The target is the Pcc1-like subunit of the KEOPS complex from Halobaculum.

Target sequence: MPAPDAYDHRAVLRFPYPDQRRASVVHGAIAVEVGDIDDERSTAAVDRAGDTVEVTVRARDLVALRAGVNTWTRLVETAETVAATAER

Starting nanobody, numbered sequentially along the chain: EVQLVESGGGVVQPGGSLRLSCAASGSTSGIILMAWYRQAPGKQRELVALINRKDWTYSADSVKGRFTISRVNAKDTVYLQMNSLRPEDTALYYCYMLLLRSGRPLQYWGQGTLVTVSS

In silico complex, binder last:
Amino acid sequence: MPAPDAYDHRAVLRFPYPDQRRASVVHGAIAVEVGDIDDERSTAAVDRAGDTVEVTVRARDLVALRAGVNTWTRLVETAETVAATAER
Amino acid sequence: EVQLVESGGGVVQPGGSLRLSCAASGSTSGIILMAWYRQAPGKQRELVALINRKDWTYSADSVKGRFTISRVNAKDTVYLQMNSLRPEDTALYYCYMLLLRSGRPLQYWGQGTLVTVSS
Repeated sequence: MPAPDAYDHRAVLRFPYPDQRRASVVHGAIAVEVGDIDDERSTAAVDRAGDTVEVTVRARDLVALRAGVNTWTRLVETAETVAATAER
Repeated sequence: EVQLVESGGGVVQPGGSLRLSCAASGSTSGIILMAWYRQAPGKQRELVALINRKDWTYSADSVKGRFTISRVNAKDTVYLQMNSLRPEDTALYYCYMLLLRSGRPLQYWGQGTLVTVSS
């Protein structure tokens, strides 16, 4: 059987914001996709600490890790436009 | 693909109430969140409130305690209950939807519904 730690590759993405309001909006927008984007090859967790949103991507190999990082980065960028539109 | 249609705007006196509705039509699978924005004359568009697919909500400080966002999941309809209205709430209110389809974020806007608060 494979080892219990099948997701041997990890990336932590940190997204700092000017205030807790923006971080909260970004977090709220992307947290619903936890579990929905996952597949056999990767998984992710999303957390917020004050003004920073963290996305942790774990994957079985570097190809899957890169794909997961790209997907979550794109989602965060869109969520940022939601928060930024409020300040324009 | 997706069209958002707002309704419920109108003219009310200060202290009054209105309920805005936004109905989505078309294919709405993959909804991340729906939101209400507003734009007053001469000002930038601002986020008023949002609700995500799991019913987490956010409201701007200027409306907190007065406006409540809610939705009906089966209908892809979002509401904004606006109480204790003030003249500074006068604006064109827009519905917004964010969804994820095949790994791509898609954004949709309604045409807006006008709310006027005046004596």

All structures and effects on binding described here come from computation, not from experiment.

Round 1 tests Lys54Ile/Pro105Ala, and the pair is predicted to lower affinity. In the starting binder, Lys54 of CDR2 rests against target Val32, and Pro105 of CDR3 against target Arg74 and Thr78. The variant cannot be placed on the target with confidence, so there are no new contacts to read. Losing either the lysine's charge or the proline's rigidity could be responsible. The starting design remains the parent.

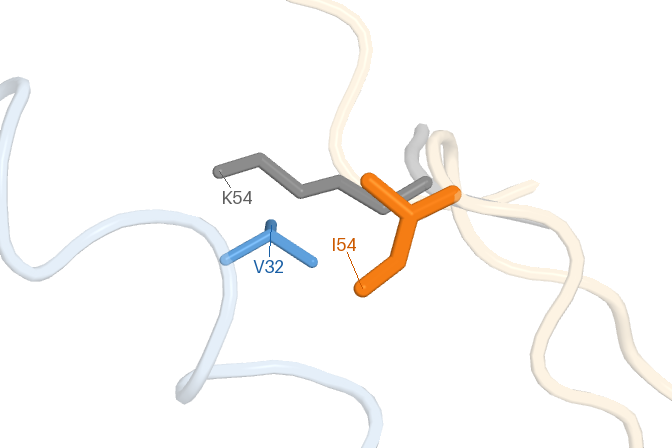
Lys54Ile beside target Val32, with the old side chain in gray, the new one in orange and target residues in blue. In every panel, a dashed line is a polar contact in that particular model; only those that persist from model to model count as bonds in the text.

Round 2 tests Arg53Ser in CDR2, which in predicted binding is a large improvement over the parent. Arg53 lies against target Val32, hydrogen-bonds to its backbone and forms salt bridges with Glu33 and Asp36. Serine makes only a hydrogen bond to Asp36, and the binder shifts on the target.

Binder Gln44 now hydrogen-bonds to target Arg88, binder Lys54 meets target Glu33, and binder Leu100 reaches target Thr71. In exchange, binder Ile32 leaves target Ala29, binder Asn52 leaves target Val32, and binder Tyr37 loses its hydrogen bond to the target's Val82 backbone. Despite its salt bridges, the long arginine may have been holding the binder in a less favorable position. This variant becomes the parent.

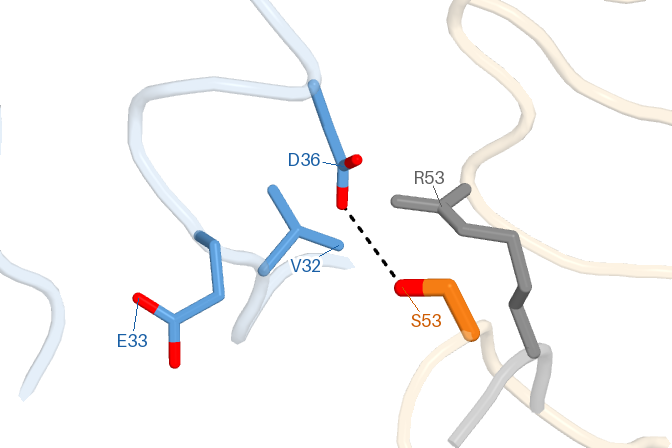
Arg53Ser with target Val32, Glu33 and Asp36.

In round 3, the Tyr58Phe variant is predicted to bind about as well as the parent. Either ring at this CDR2 position lies against target Val25 and Ala86, suggesting that the hydroxyl adds little. The parent keeps Tyr58.

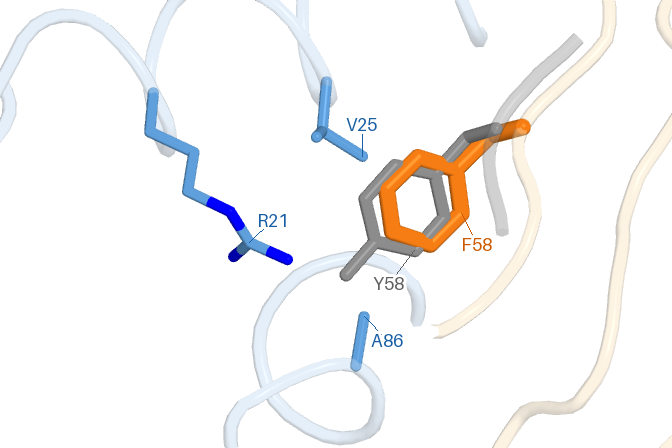
Tyr58Phe with target Arg21, Val25 and Ala86.

Round 4 checks Ile32Asp/Tyr58Asp in silico, and it looks like a major downgrade. Binder Ile32, in CDR1, touches target Val32, while binder Tyr58 covers target Val25 and Ala86. With both replaced, the model finds no reliable binding arrangement. Burying carboxylates against nonpolar surfaces strips them of water without supplying a partner, a likely cause, although the two substitutions cannot be judged separately. Neither is kept.

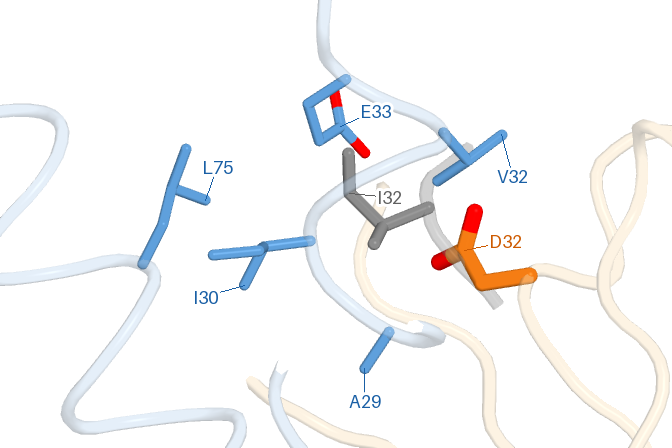
Ile32Asp with target Ala29, Ile30, Val32, Glu33 and Leu75.

In round 5, introducing Leu98Ala/Gln107Pro decreases predicted affinity. Both CDR3 residues of the parent lean on target Thr78, in a helix. Alanine only grazes it, and proline has no consistent contact with the target. Elsewhere, binder Leu47 gains target Val82 and binder Arg104 moves against the like-charged target Arg74, while binder Ile32 and Leu100 lose target Val32 and Thr71, respectively. Thinner coverage of Thr78 plausibly contributes, and the pair is dropped.

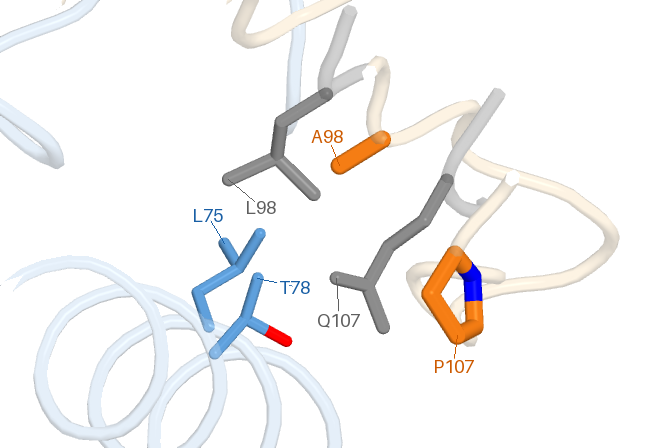
Leu98Ala/Gln107Pro with target Leu75 and Thr78.

Round 6 tests Leu33Phe/Leu98Val, which raises predicted affinity. In CDR1, Leu33 touches target Ala29, whereas phenylalanine spans both Ala29 and Val82. In CDR3, the shorter valine preserves the contact with target Thr78. Binder Ile32, Leu47 and Leu50 gain contacts with target Ile30, Val82 and Ala29, respectively, and binder Ser53 gives up its hydrogen bond to target Asp36. A closer fit across the nonpolar helical surface is a reasonable explanation, but the credit belongs to the pair. Both substitutions pass into the new parent.

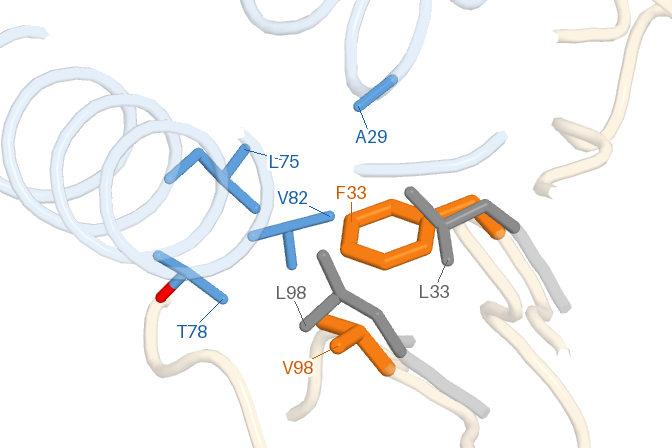
Leu33Phe/Leu98Val with target Ala29, Leu75, Thr78 and Val82.

Round 7 tests Ser53Asn, computed to be neither a real gain nor a loss. Binder Ser53 now only brushes target Val32, and asparagine makes fuller contact with it. This site beside a target loop appears to accept either small polar residue. Serine stays.

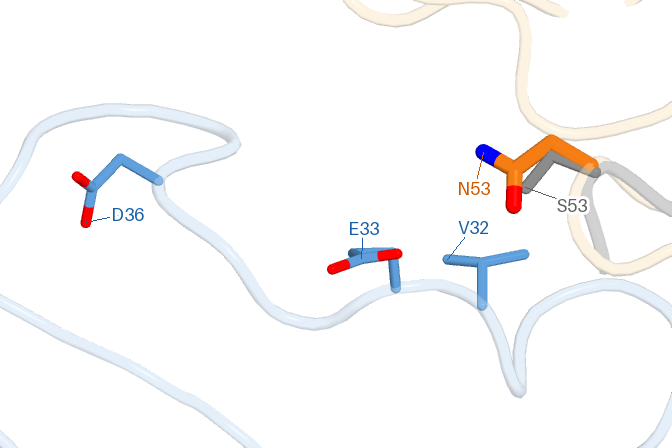
Ser53Asn with target Val32, Glu33 and Asp36.

In round 8, the Gly103Ser/Arg104Trp variant is predicted to be roughly equivalent to the parent. Serine retains the hydrogen bond from the CDR3 backbone to target Arg74 and adds contact with target Thr71. Tryptophan lies against Arg74, replacing a close approach of positive charges. Both changes look chemically helpful, so the contacts do not explain the flat result. The parent is unchanged.

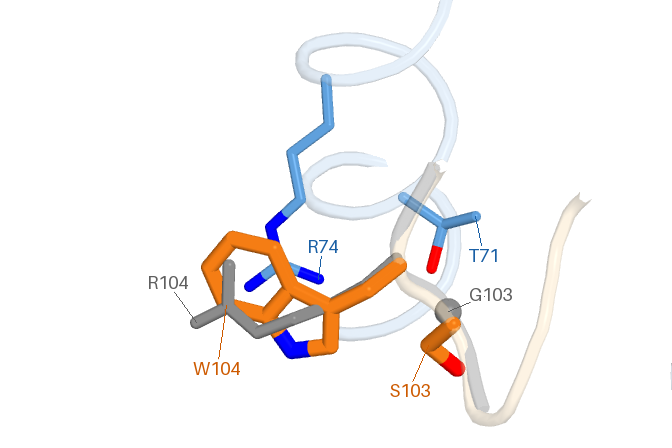
Gly103Ser/Arg104Trp with target Thr71 and Arg74.

Round 9 checks Gln107Pro alone in silico, and it looks like a wash. Proline again loses the glutamine's contact with target Thr78, but binder Phe33 now reaches that residue and may compensate. This points toward Leu98Ala as the costlier substitution in round 5, although that round had a different parent. Gln107 is retained.

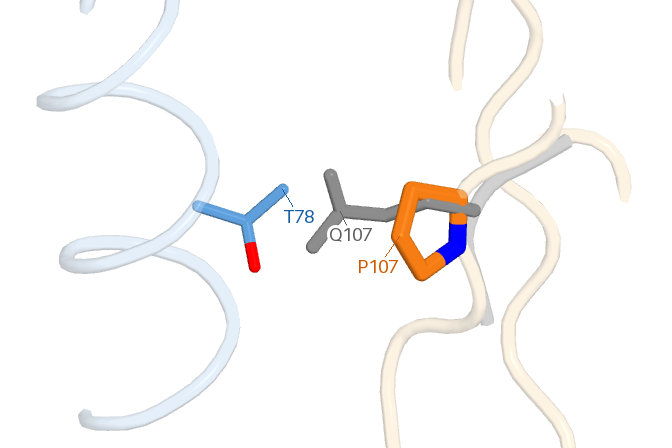
Gln107Pro beside target Thr78.

In round 10, introducing Ile32Leu/Arg104Gly sharply decreases predicted affinity. Binder Ile32 sits against target Ile30, Val32 and Ile37, while leucine only skims Ala29, Ile30, Val32 and Leu75. Glycine removes the like-charge approach to target Arg74 but makes no lasting contact itself. Binder Leu100 loses target Thr71, and binder Tyr58 gains a hydrogen bond to the target's Ala86 backbone. Leucine's different branching may fit poorly, and glycine may loosen CDR3, but their effects are not separated. The pair is discarded.

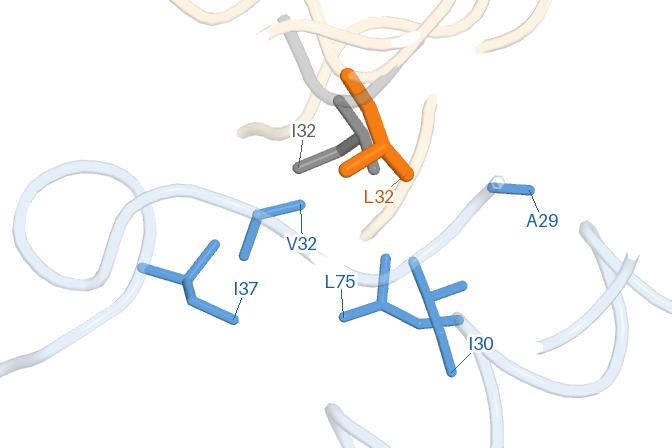
Ile32Leu with target Ala29, Ile30, Val32, Ile37 and Leu75.

Round 11 tests Tyr58Phe/Gly103Arg, which leaves predicted affinity about the same. Phenylalanine keeps target Val25 and Ala86 and also touches target Arg21. The new binder arginine forms a salt bridge with target Asp39 and lies along target Ala67 and Thr71, while its backbone hydrogen bond moves from target Arg74 to Thr71. The cost of ordering and desolvating a long charged side chain may offset these additions. The parent stands.

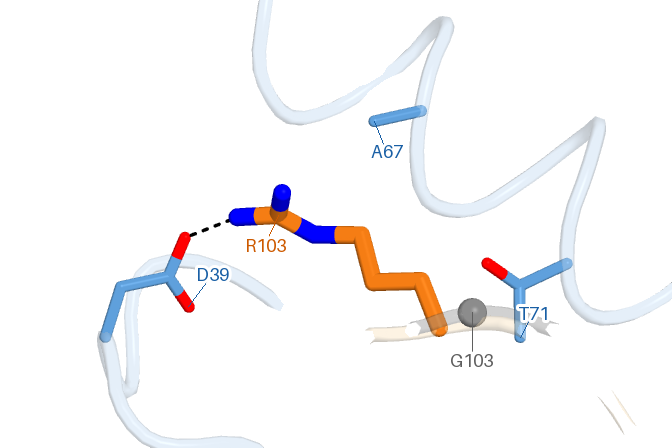
Gly103Arg with target Asp39, Ala67 and Thr71.

Round 12 tests Leu50Ala, in predicted binding a large step backward. Leu50 of CDR2 meets target Ala29, and without it the model no longer settles on a trustworthy complex. Since the target offers only a methyl group here, the binder probably has to supply the bulk. Leucine may also support neighboring binder side chains, and it stays in the parent.

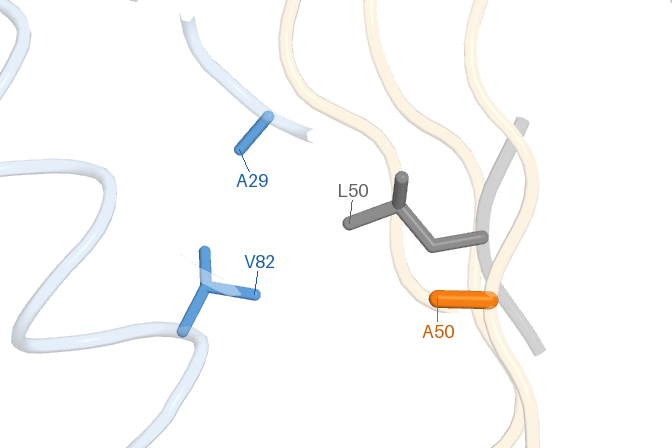
Leu50Ala with target Ala29 and Val82.

In round 13, the Phe33Trp variant is predicted to be a weaker binder than the parent. Tryptophan keeps the phenylalanine's contacts with target Ala29 and Val82 and extends to Thr78 and Ala79. Binder Asn52 gains target Ala29, but binder Ile32 loses target Ile30. The larger ring may overfill the space and disturb its neighbor, so Phe33 is kept.

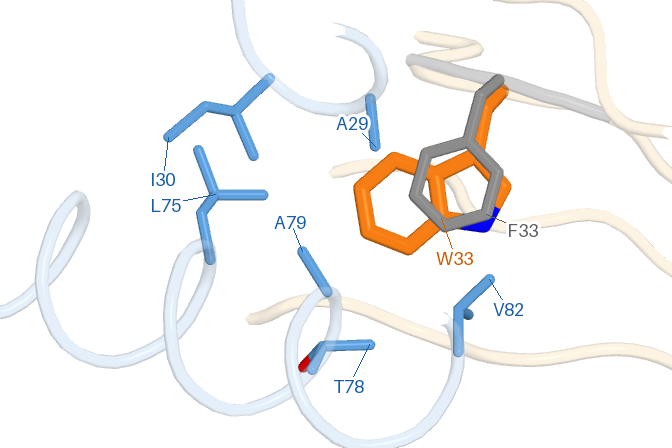
Phe33Trp with target Ala29, Ile30, Leu75, Thr78, Ala79 and Val82.

Round 14 checks Ile32Phe in silico, and it looks like a downgrade. Phenylalanine retains target Ile30, Val32 and Ile37 and reaches on to Trp72 and Leu75. Hydrogen bonds also appear between binder Tyr58 and the target's Ala86 backbone, and between the binder's Gly103 backbone and target Thr71. These contacts do not account for the loss, though the site may prefer isoleucine's compact, branched shape. The parent keeps Ile32.

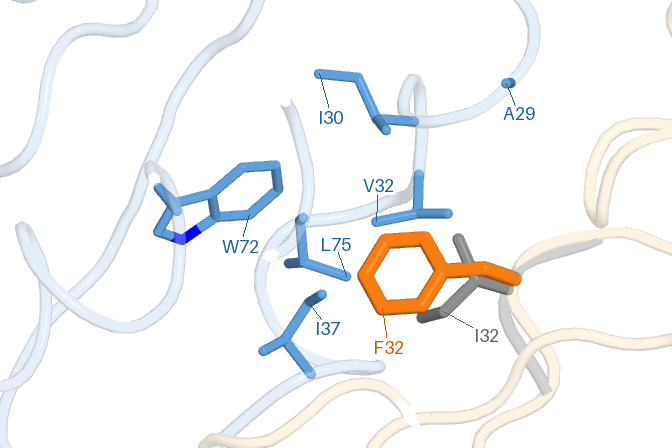
Ile32Phe with target Ala29, Ile30, Val32, Ile37, Trp72 and Leu75.

In round 15, introducing Tyr58Phe into the current parent leaves predicted affinity essentially unchanged. As in round 3, both rings cover target Val25 and Ala86, so the hydroxyl again seems dispensable. The substitution is not carried forward.

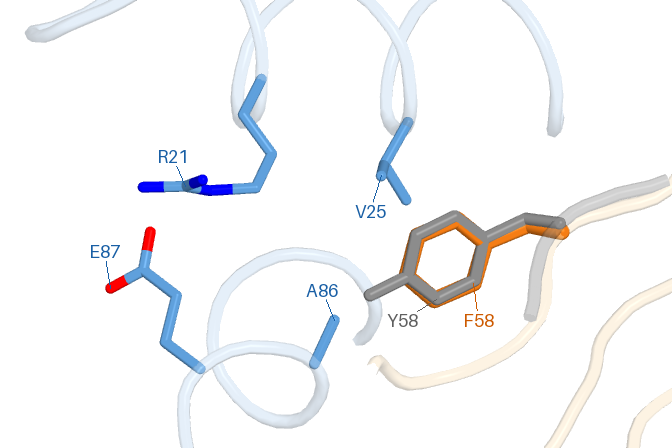
Tyr58Phe with target Arg21, Val25, Ala86 and Glu87.

Round 16 tests Leu100Phe/Pro105Thr, which lowers predicted affinity. In CDR3, Leu100 contacts target Ile37, Thr71 and Leu75, and Pro105 contacts target Arg74, Leu75 and Thr78. Neither replacement reaches Leu75, and threonine holds only Thr78. Binder Gly103 loses its backbone hydrogen bond to target Arg74, and binder Arg104 also moves away from it. The loop seems to sit less closely on the helix, through either substitution or both. Neither is adopted.

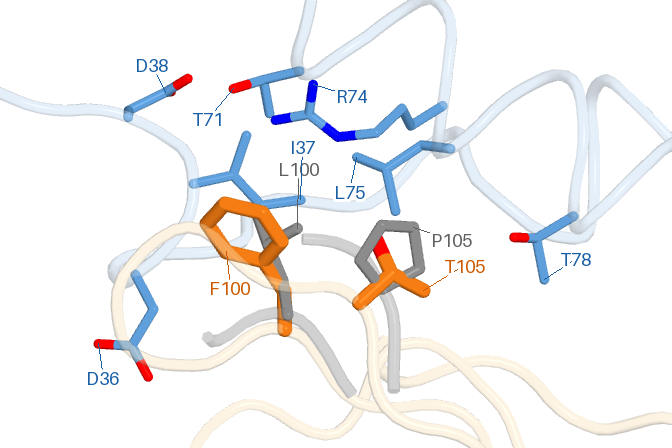
Leu100Phe/Pro105Thr with target Asp36, Ile37, Asp38, Thr71, Arg74, Leu75 and Thr78.

The best design is the round 6 variant, carrying Leu33Phe/Arg53Ser/Leu98Val. It is predicted to bind far better than the start, and its interface is modelled with confidence.

Final sequence: EVQLVESGGGVVQPGGSLRLSCAASGSTSGIIFMAWYRQAPGKQRELVALINSKDWTYSADSVKGRFTISRVNAKDTVYLQMNSLRPEDTALYYCYMVLLRSGRPLQYWGQGTLVTVSS

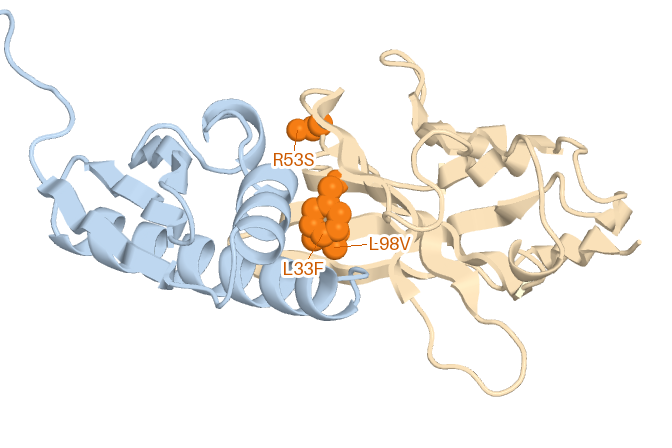
The whole final complex, with the target in pale blue, the binder in pale orange and the side chains that differ from the start as orange spheres.

The predictions favor a binder that covers this target's largely helical surface with nonpolar side chains of well-matched size. They favor isoleucine at binder position 32 against target Ile30, Val32 and Ile37, phenylalanine at 33 across target Ala29 and Val82, and leucine at 50 over target Ala29. Either tyrosine or phenylalanine serves at 58, against target Val25 and Ala86. In CDR3, the favored arrangement has binder Val98 on target Thr78, with binder Leu100 and Pro105 both reaching target Leu75, though these positions were only changed in pairs.

A small polar residue is favored at binder position 53, while 103, 104 and 107 tolerate some variation. The final model also has polar contacts from the framework, including binder Tyr37 with target Thr85 and binder Asp61 with target Arg21, whose importance is untested. The predictions argue against arginine at 53, alanine at 50, larger rings at 32 or 33, and paired aspartates at 32 and 58. On this target, fit appears to matter more than extra contacts or salt bridges.